The target is a dinitrogenase iron-molybdenum cofactor biosynthesis protein from Thermodesulfobacteriota.

Target sequence: MATGPDAADPGIAHFPTPRRYTMRIAIASTDGKSVNEHFGRTLQFWIYDLGPDGVRFVAARPVTPLSTGDPHHPFDEGRFAGIAEAIEDCRRVYCARIGDRPAAELAARGIEVVVQPGPLPAAP

Starting nanobody, numbered sequentially along the chain: QVQLVESGGGLVQAGGSLRLACIASGRIFSNYAIAWFRQAPGKEREFVAAIFWSGRRTYYGESVKGRFTISRDNAKNTVYLQMNRLKPEDTAVYFCAAGRPYYGGILEEDEVKFWGQGTQVTVSS

Backbone model:
Amino acid sequence: MATGPDAADPGIAHFPTPRRYTMRIAIASTDGKSVNEHFGRTLQFWIYDLGPDGVRFVAARPVTPLSTGDPHHPFDEGRFAGIAEAIEDCRRVYCARIGDRPAAELAARGIEVVVQPGPLPAAP
Amino acid sequence: QVQLVESGGGLVQAGGSLRLACIASGRIFSNYAIAWFRQAPGKEREFVAAIFWSGRRTYYGESVKGRFTISRDNAKNTVYLQMNRLKPEDTAVYFCAAGRPYYGGILEEDEVKFWGQGTQVTVSS
């Protein structure tokens, strides 16, 4: 049984595919049904486990948005840290848009950024 | 280049405690989940515990849950494994490991990118 602390995540028990073909992803979204938010402006990330059979919902994780709406506001390292904590267990984040600095910070942490507005991903 | 260094192993009586430390390079410390594995003689290496860079997400193997606690000290780039109520069956070489898990927080051995050299823990009755 591979579940330990992950037993609260409903997608792991009896999953037939090797675990390396299932990944945890974060979606910047207003409603968790599509990729429709800017990384820095989303009020929450919607967390899914993405496998060969599609996505399974894990959680919605609220964040303080990175962007204040002021284009002259410098990059807020504290707000980014809170967002990075909220998605630290994810291999990818899907968003409609993202700025260069946040994208670089995610890459440094090994989180792949996919800029792909539209439907939720169907396969890894 | 030294990437992961374990310390704190030793001989301890059953029921005792021991604290292992794993010092990681700054890049590894901030970019990977850090885990402990152990291998007893004649046995396969097994997952013990893992911690993510926030310190808030931790995972434990069933045989150690409730007895072992994993934690991190960002100022020292160090992950600790506090081992309490040790049993003779905890005797093993303990390895620090770093990787990026595909699924939740359990790090599979084939997803490990960096291994430490190992530190011996011996629990006598």

Nothing here is measured: every structure and every effect on binding is a model's prediction.

## Variant 1: position 54

Q: The binder's S54, in CDR2, rests against the target's E85 and hydrogen-bonds to E88. What is the predicted effect on binding of S to F at position 54?

A: Negative. The model cannot place this variant with confidence. Phenylalanine has no hydroxyl to offer E88, and its ring may be too bulky here. The starting design remains the current lead.

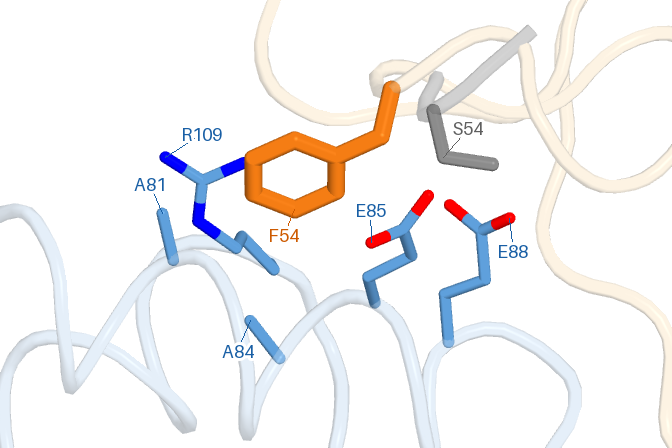
S to F at position 54 near target E85 and E88, with the old side chain in gray, the new one in orange and target residues in blue. Each close-up shows one of several predicted models, with close polar atoms joined by dashes; the discussion ignores those that don't recur across predictions.

## Variant 2: positions 54, 103 and 104

Q: Besides S54's bonds to target E88, the binder has CDR3 contacts: Y103 lies against target R19, T22 and D49, and G104 grazes R24. What happens to binding with S to D at position 54, Y to H at 103 and G to A at 104?

A: It likely goes down sharply, and no reliable pose emerges. An aspartate beside the target's E85 and E88 could be repelled, but no substitution is tested alone.

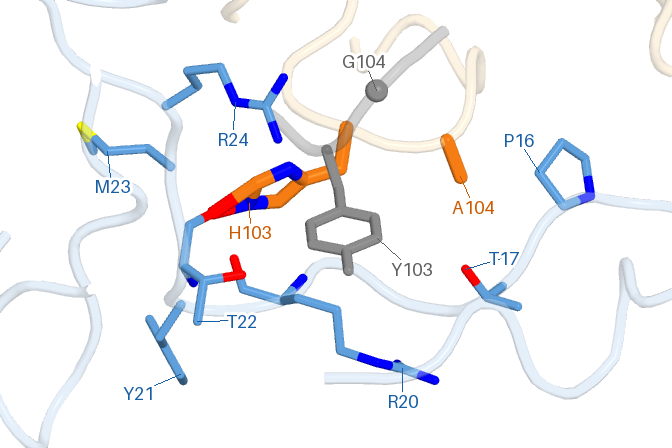
Y to H at position 103 and G to A at 104, with target R20, T22 and R24.

## Variant 3: positions 52 and 57

Q: The binder's F52 and R57 both lean on target E88 and D89. R57 also forms a salt bridge with E88 and a hydrogen bond to the E85 backbone, despite the like-charged R61 nearby. True or false: F to Y at position 52 with R to K at 57 strengthens predicted binding.

A: False; predicted binding gets weaker and the pose is uncertain. Both changes are conservative, yet lysine lacks arginine's broad hydrogen-bonding group and tyrosine needs room for a hydroxyl. Either could matter.

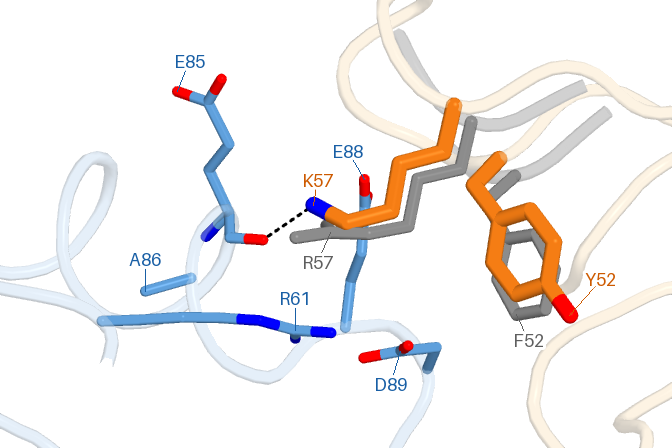
F to Y at position 52 and R to K at 57, with target R61, E85, E88 and D89.

## Variant 4: positions 52, 56 and 101

Q: In the binder, F52 covers target E88 and D89, R56 pairs with E85, and P101 just reaches R91. Is a variant with F to L at position 52, R to P at 56 and P to G at 101 worth pursuing?

A: No, it is predicted to bind far worse, with no dependable placement. It gives up a ring and a positive charge, and moving prolines may reshape both loops.

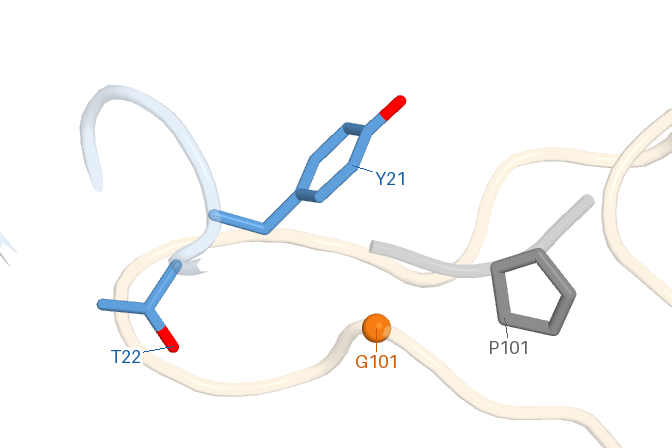
P to G at position 101, with target Y21 and T22.

## Variant 5: position 52

Q: Assume F to V at position 52 is introduced alone, replacing the binder's ring against target E88 and D89. Is binding predicted to drop?

A: Yes, and the model finds no convincing pose. Valine is hydrophobic too, which suggests that the ring's size and flat shape are what count.

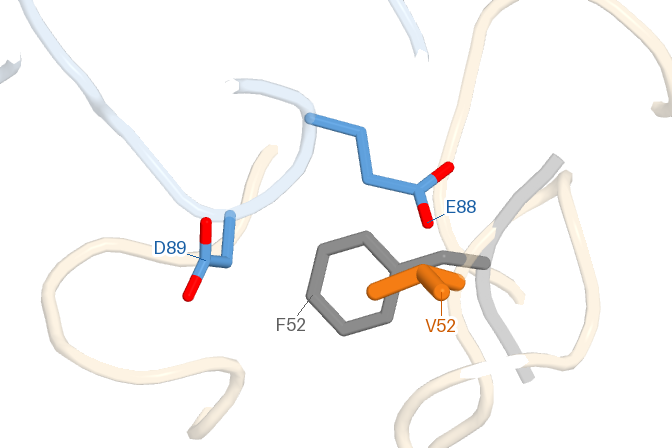
F to V at position 52, with target E88 and D89.

## Variant 6: positions 52, 56 and 101

Q: The binder's F52 sits on target E88 and D89, R56 bridges to E85, and P101 brushes R91. What is the predicted effect of F to H at position 52, R to Y at 56 and P to D at 101?

A: Strongly negative, with an unresolved pose. Tyrosine cannot replace the salt bridge to E85, and histidine is smaller and more polar than phenylalanine, though the cause cannot be singled out.

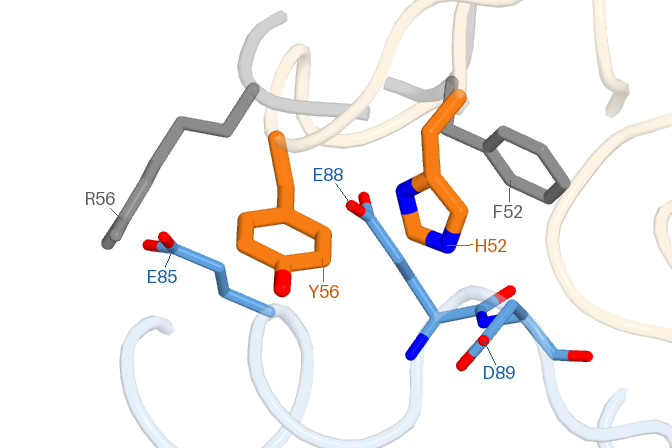
F to H at position 52 and R to Y at 56, laid onto the earlier design's pose, with target E85, E88 and D89.

## Variant 7: positions 54 and 102

Q: The binder's S54 hydrogen-bonds to target E88, while Y102 lies against R19, R20 and R91. What happens to binding with S to E at position 54 and Y to S at 102?

A: It likely goes down, and the placement is unreliable. Glutamate brings negative charge to an acidic patch, and serine offers the arginines much less surface. Either may contribute.

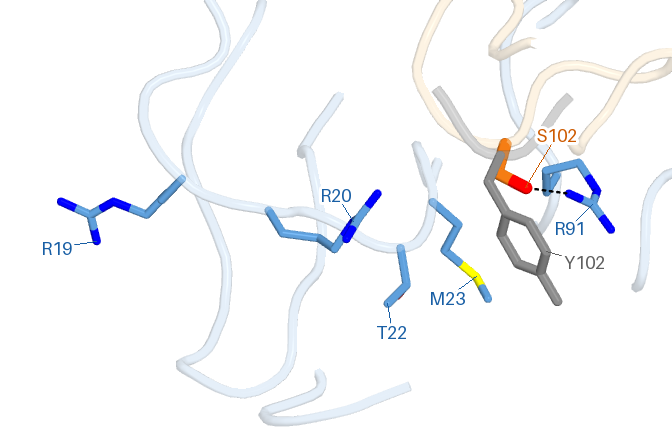
Y to S at position 102, with target R19, R20 and R91.

## Variant 8: positions 100 and 108

Q: In CDR3, the binder's R100 touches target G110, and E108 makes a salt bridge with R19. True or false: R to W at position 100 with E to F at 108 strengthens predicted binding.

A: True, predicted binding improves. In a shifted pose, W100 lies against target R109 and G110 and hydrogen-bonds to the R109 backbone. F108 keeps contact with R19 without the salt bridge. Aromatic rings can rest along arginine side chains, and removing R100 may ease repulsion near R109, but the pair shares the credit. This variant becomes the current lead.

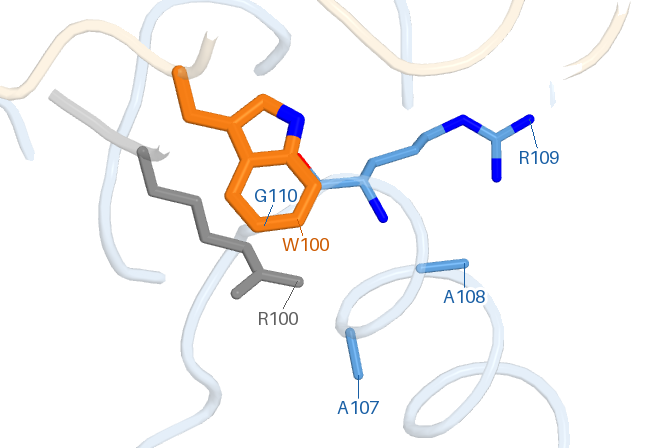
R to W at position 100, with target R109 and G110.

## Variant 9: position 104

Q: The binder's G104 only skims target R24 and D89. Is G to V at position 104 worth pursuing?

A: No, it is predicted to bind worse. V104 still hardly reaches R24, and as the pose moves, the binder's Y102 loses target M23 and Y103 loses T22 and D49. In this version of the loop, the branched side chain seems to displace its neighbors for little return.

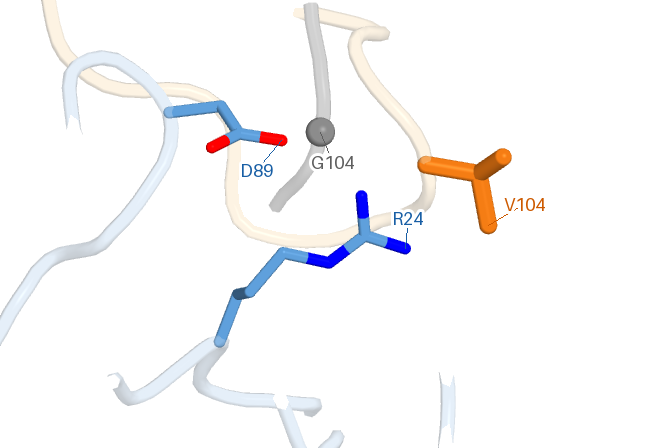
G to V at position 104, with target R24 and D89.

## Variant 10: position 52

Q: The current lead's F52 still rests on target E88 and D89. Assume F to V at position 52 is introduced in this background. Is binding predicted to drop?

A: Yes, steeply, and no trustworthy pose remains. The CDR3 substitutions apparently cannot make up for the missing ring.

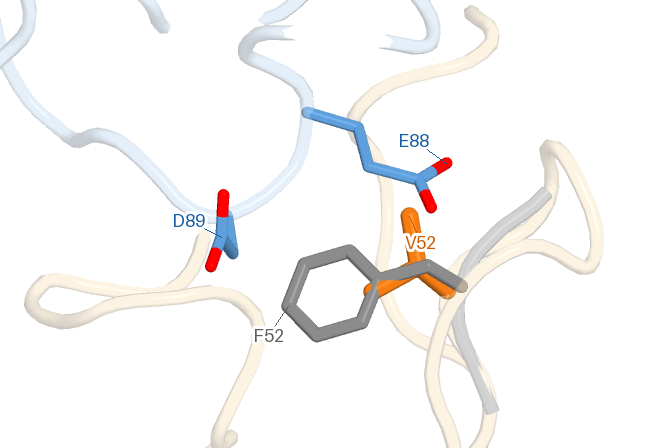
F to V at position 52, laid onto the earlier design's pose, with target E88 and D89.

## Variant 11: positions 103 and 104

Q: The binder's Y103 contacts target T22 and D49, and G104 lightly touches R24 and D89. What is the predicted effect of Y to L at position 103 and G to R at 104?

A: Negative. The pose changes, and L103 meets target F15 instead. R104 gains a salt bridge with D49 but sits close to the target's R24 and R56. That repulsion, or the lost tyrosine contacts, may outweigh the gain.

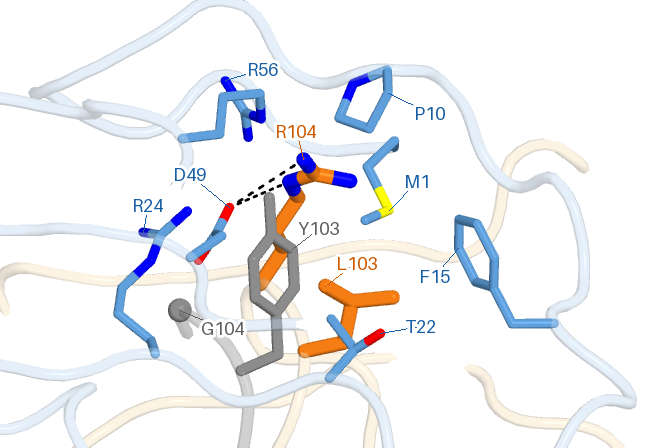
Y to L at position 103 and G to R at 104, with target F15, T22, R24, D49 and R56.

## Variant 12: position 53

Q: The binder's W53, in CDR2, lies against target A84 and E88. What happens to binding with W to K at position 53?

A: It likely goes down. Although acidic residues are nearby, K53 ends up close to the target's positive R109. The pose shifts, and the binder's Y102 leaves target M23. Lost ring packing and repulsion are both plausible causes.

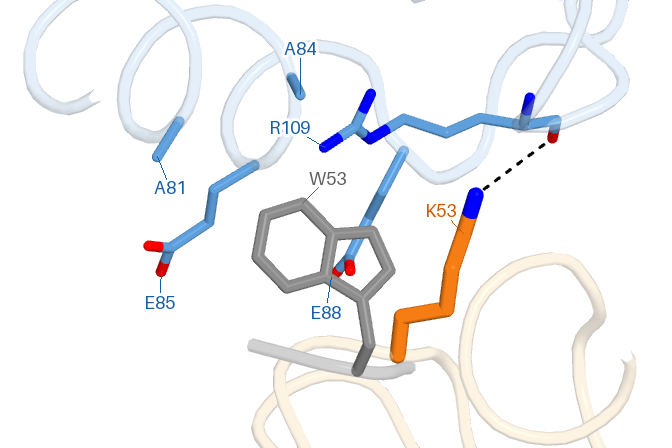
W to K at position 53, with target A84, E88 and R109.

## Variant 13: positions 57 and 110

Q: The binder's R57 forms salt bridges with target E88 and D89 and hydrogen-bonds to the E85 backbone, while D110 pairs with R20. True or false: R to L at position 57 with D to E at 110 strengthens predicted binding.

A: False; predicted binding gets much weaker, and the model cannot settle on a pose. Leucine can make none of R57's side-chain bonds, so it is the likelier cause, though the longer acid at 110 may also matter.

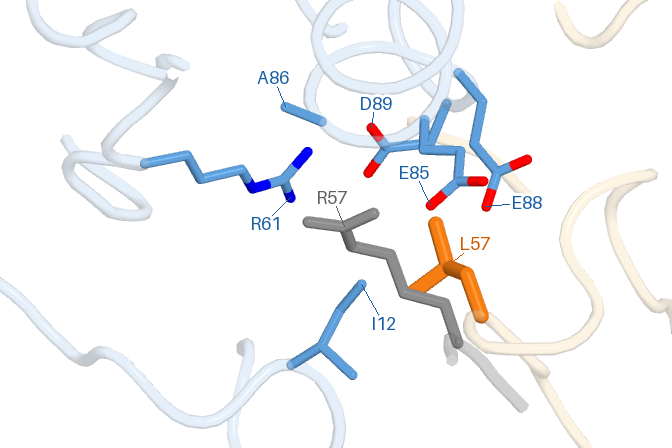
R to L at position 57, with target R61, E85, E88 and D89.

## Variant 14: positions 102, 104 and 108

Q: The binder's Y102 contacts target M23 and R91, G104 grazes R24 and D89, and F108 rests on R19. Is a variant with Y to R at position 102, G to A at 104 and F to Y at 108 worth pursuing?

A: Yes, it is predicted to bind better. In the adjusted pose, R102 hydrogen-bonds to the backbone of target R20, and its own backbone bonds with that of R24. A104 remains marginal, Y108 stays on R19, and the binder's E111 gains a salt bridge with R19. The new polar contacts may explain the gain, but no single substitution can claim it. All three enter the current lead.

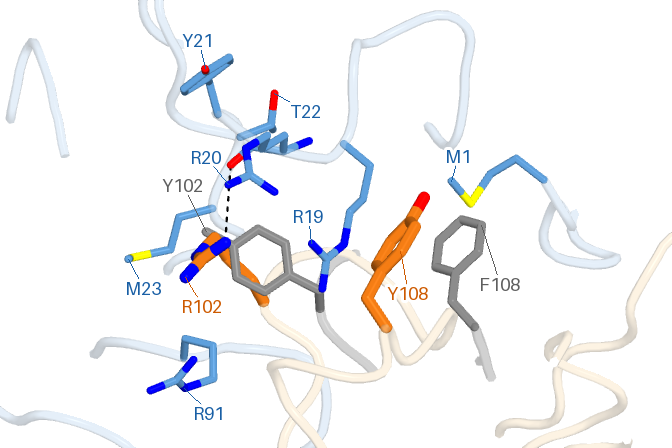
Y to R at position 102 and F to Y at 108, with target R19, R20, M23 and R91.

## Variant 15: position 108

Q: The binder's Y108 lies along target R19. Assume Y to W at position 108 is introduced. Is binding predicted to drop?

A: No, it is predicted to stay about level. W108 touches both R19 and R20, and the binder's R102 picks up target R91, without clear benefit. A larger ring seems tolerated but unnecessary, and the current lead keeps Y108.

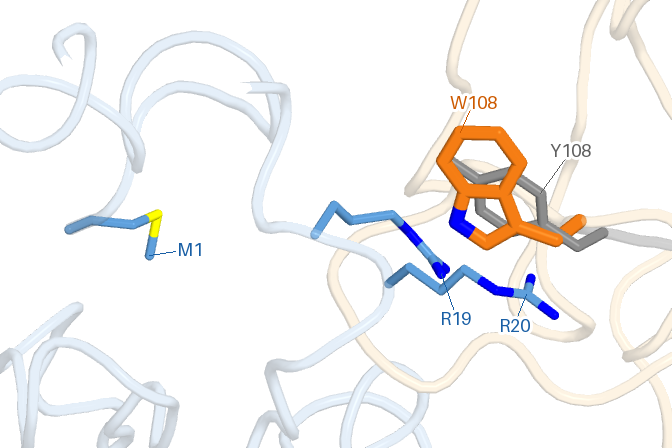
Y to W at position 108, with target R19 and R20.

## Variant 16: positions 52 and 102

Q: The binder's F52 covers target E88 and D89, and R102 bonds to the backbone at R20 and R24. What is the predicted effect of F to N at position 52 and R to Y at 102?

A: Strongly negative, with no credible pose. Earlier leads accommodate Y102, whereas every replacement of F52 accompanies a loss, so suspicion falls mainly on N52.

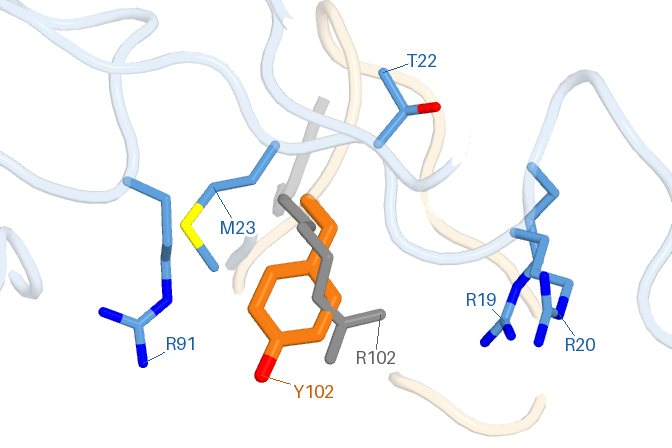
R to Y at position 102, with target R19, R20, M23 and R91.

## Variant 17: position 104

Q: The binder's A104 makes only glancing contact with target R24 and D89. What happens to binding with A to V at position 104?

A: It likely goes up. The pose shifts, and V104 nestles against target T22 and R24, forming a backbone-to-backbone hydrogen bond with T22. The binder's Y103 gains target R20 and Y21, and R102 gains R91, while the W100 bond to R109 and the R102 bond to R24 are lost.

Valine here is unfavorable in variant 9, where the binder has Y102 and F108. With R102 and Y108, the loop apparently sits where valine can pack usefully. This variant becomes the current lead.

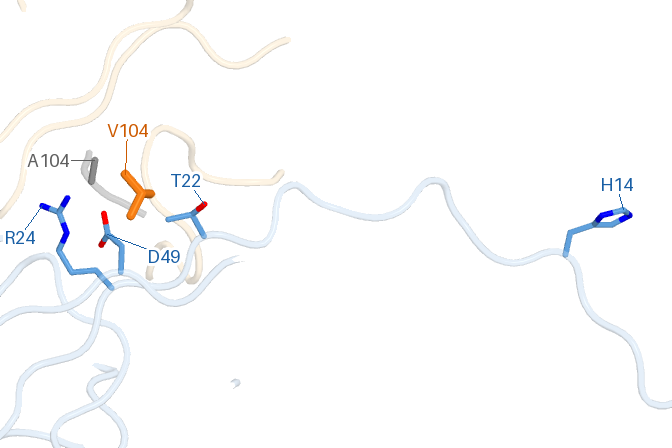
A to V at position 104, with target T22 and R24.

## Variant 18: positions 54, 103 and 110

Q: The binder's S54 hydrogen-bonds to target E88, Y103 lies against R20, Y21 and M23, and D110 now pairs with R19. True or false: S to D at position 54, Y to F at 103 and D to E at 110 together strengthen predicted binding.

A: False; predicted binding gets far weaker, and the pose is in doubt. An acid beside target E85 and E88 is again a suspect, though the milder changes are not tested separately.

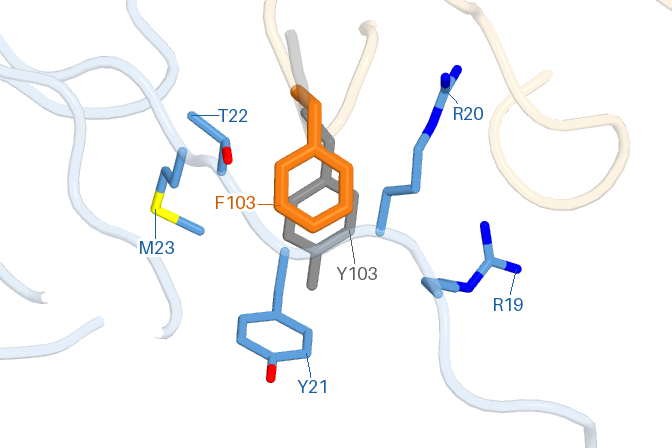
Y to F at position 103, laid onto the earlier design's pose, with target R20, Y21 and M23.

## What this target wants

Variant 17 is the best overall, with a confidently modelled interface and far better predicted binding than the start. It carries R to W at position 100, Y to R at 102, G to V at 104 and E to Y at 108.

Final sequence: QVQLVESGGGLVQAGGSLRLACIASGRIFSNYAIAWFRQAPGKEREFVAAIFWSGRRTYYGESVKGRFTISRDNAKNTVYLQMNRLKPEDTAVYFCAAGWPRYVGILYEDEVKFWGQGTQVTVSS

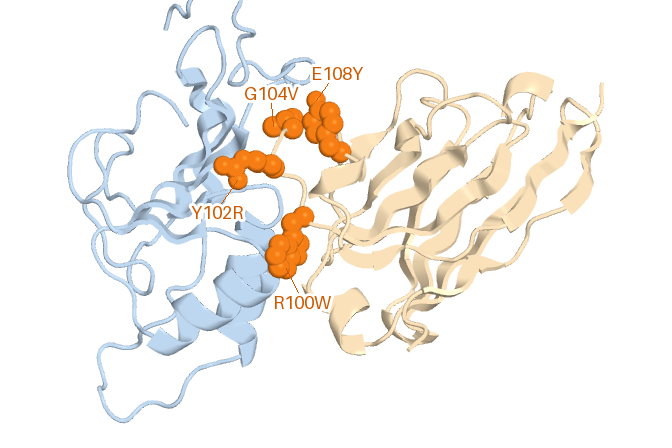
The whole final complex, with the target in pale blue, the binder in pale orange and side chains that differ from the start as orange spheres.

Against the target's acidic E85, E88 and D89, the predictions favor the original CDR2: rings at F52 and W53, a small hydrogen-bonding S54, and positive R56 and R57. The evidence is most direct for positions 52 to 54, since 56 and 57 change only in combinations.

In CDR3, they favor W100 against target R109 and G110, R102 against R91 despite the like charge, and Y103 along R20, Y21 and M23. Branched V104 suits target T22 and R24, but helps only in the loop carrying R102 and Y108. Target R19 takes a ring at binder position 108, tyrosine or tryptophan about equally, along with the acidic D110 and E111.

The predictions argue against shrinking F52, putting bulk or an acid at 54, or removing the CDR2 arginines. They also disfavor lysine at 53 and, less certainly, arginine at 104, both of which land beside target arginines.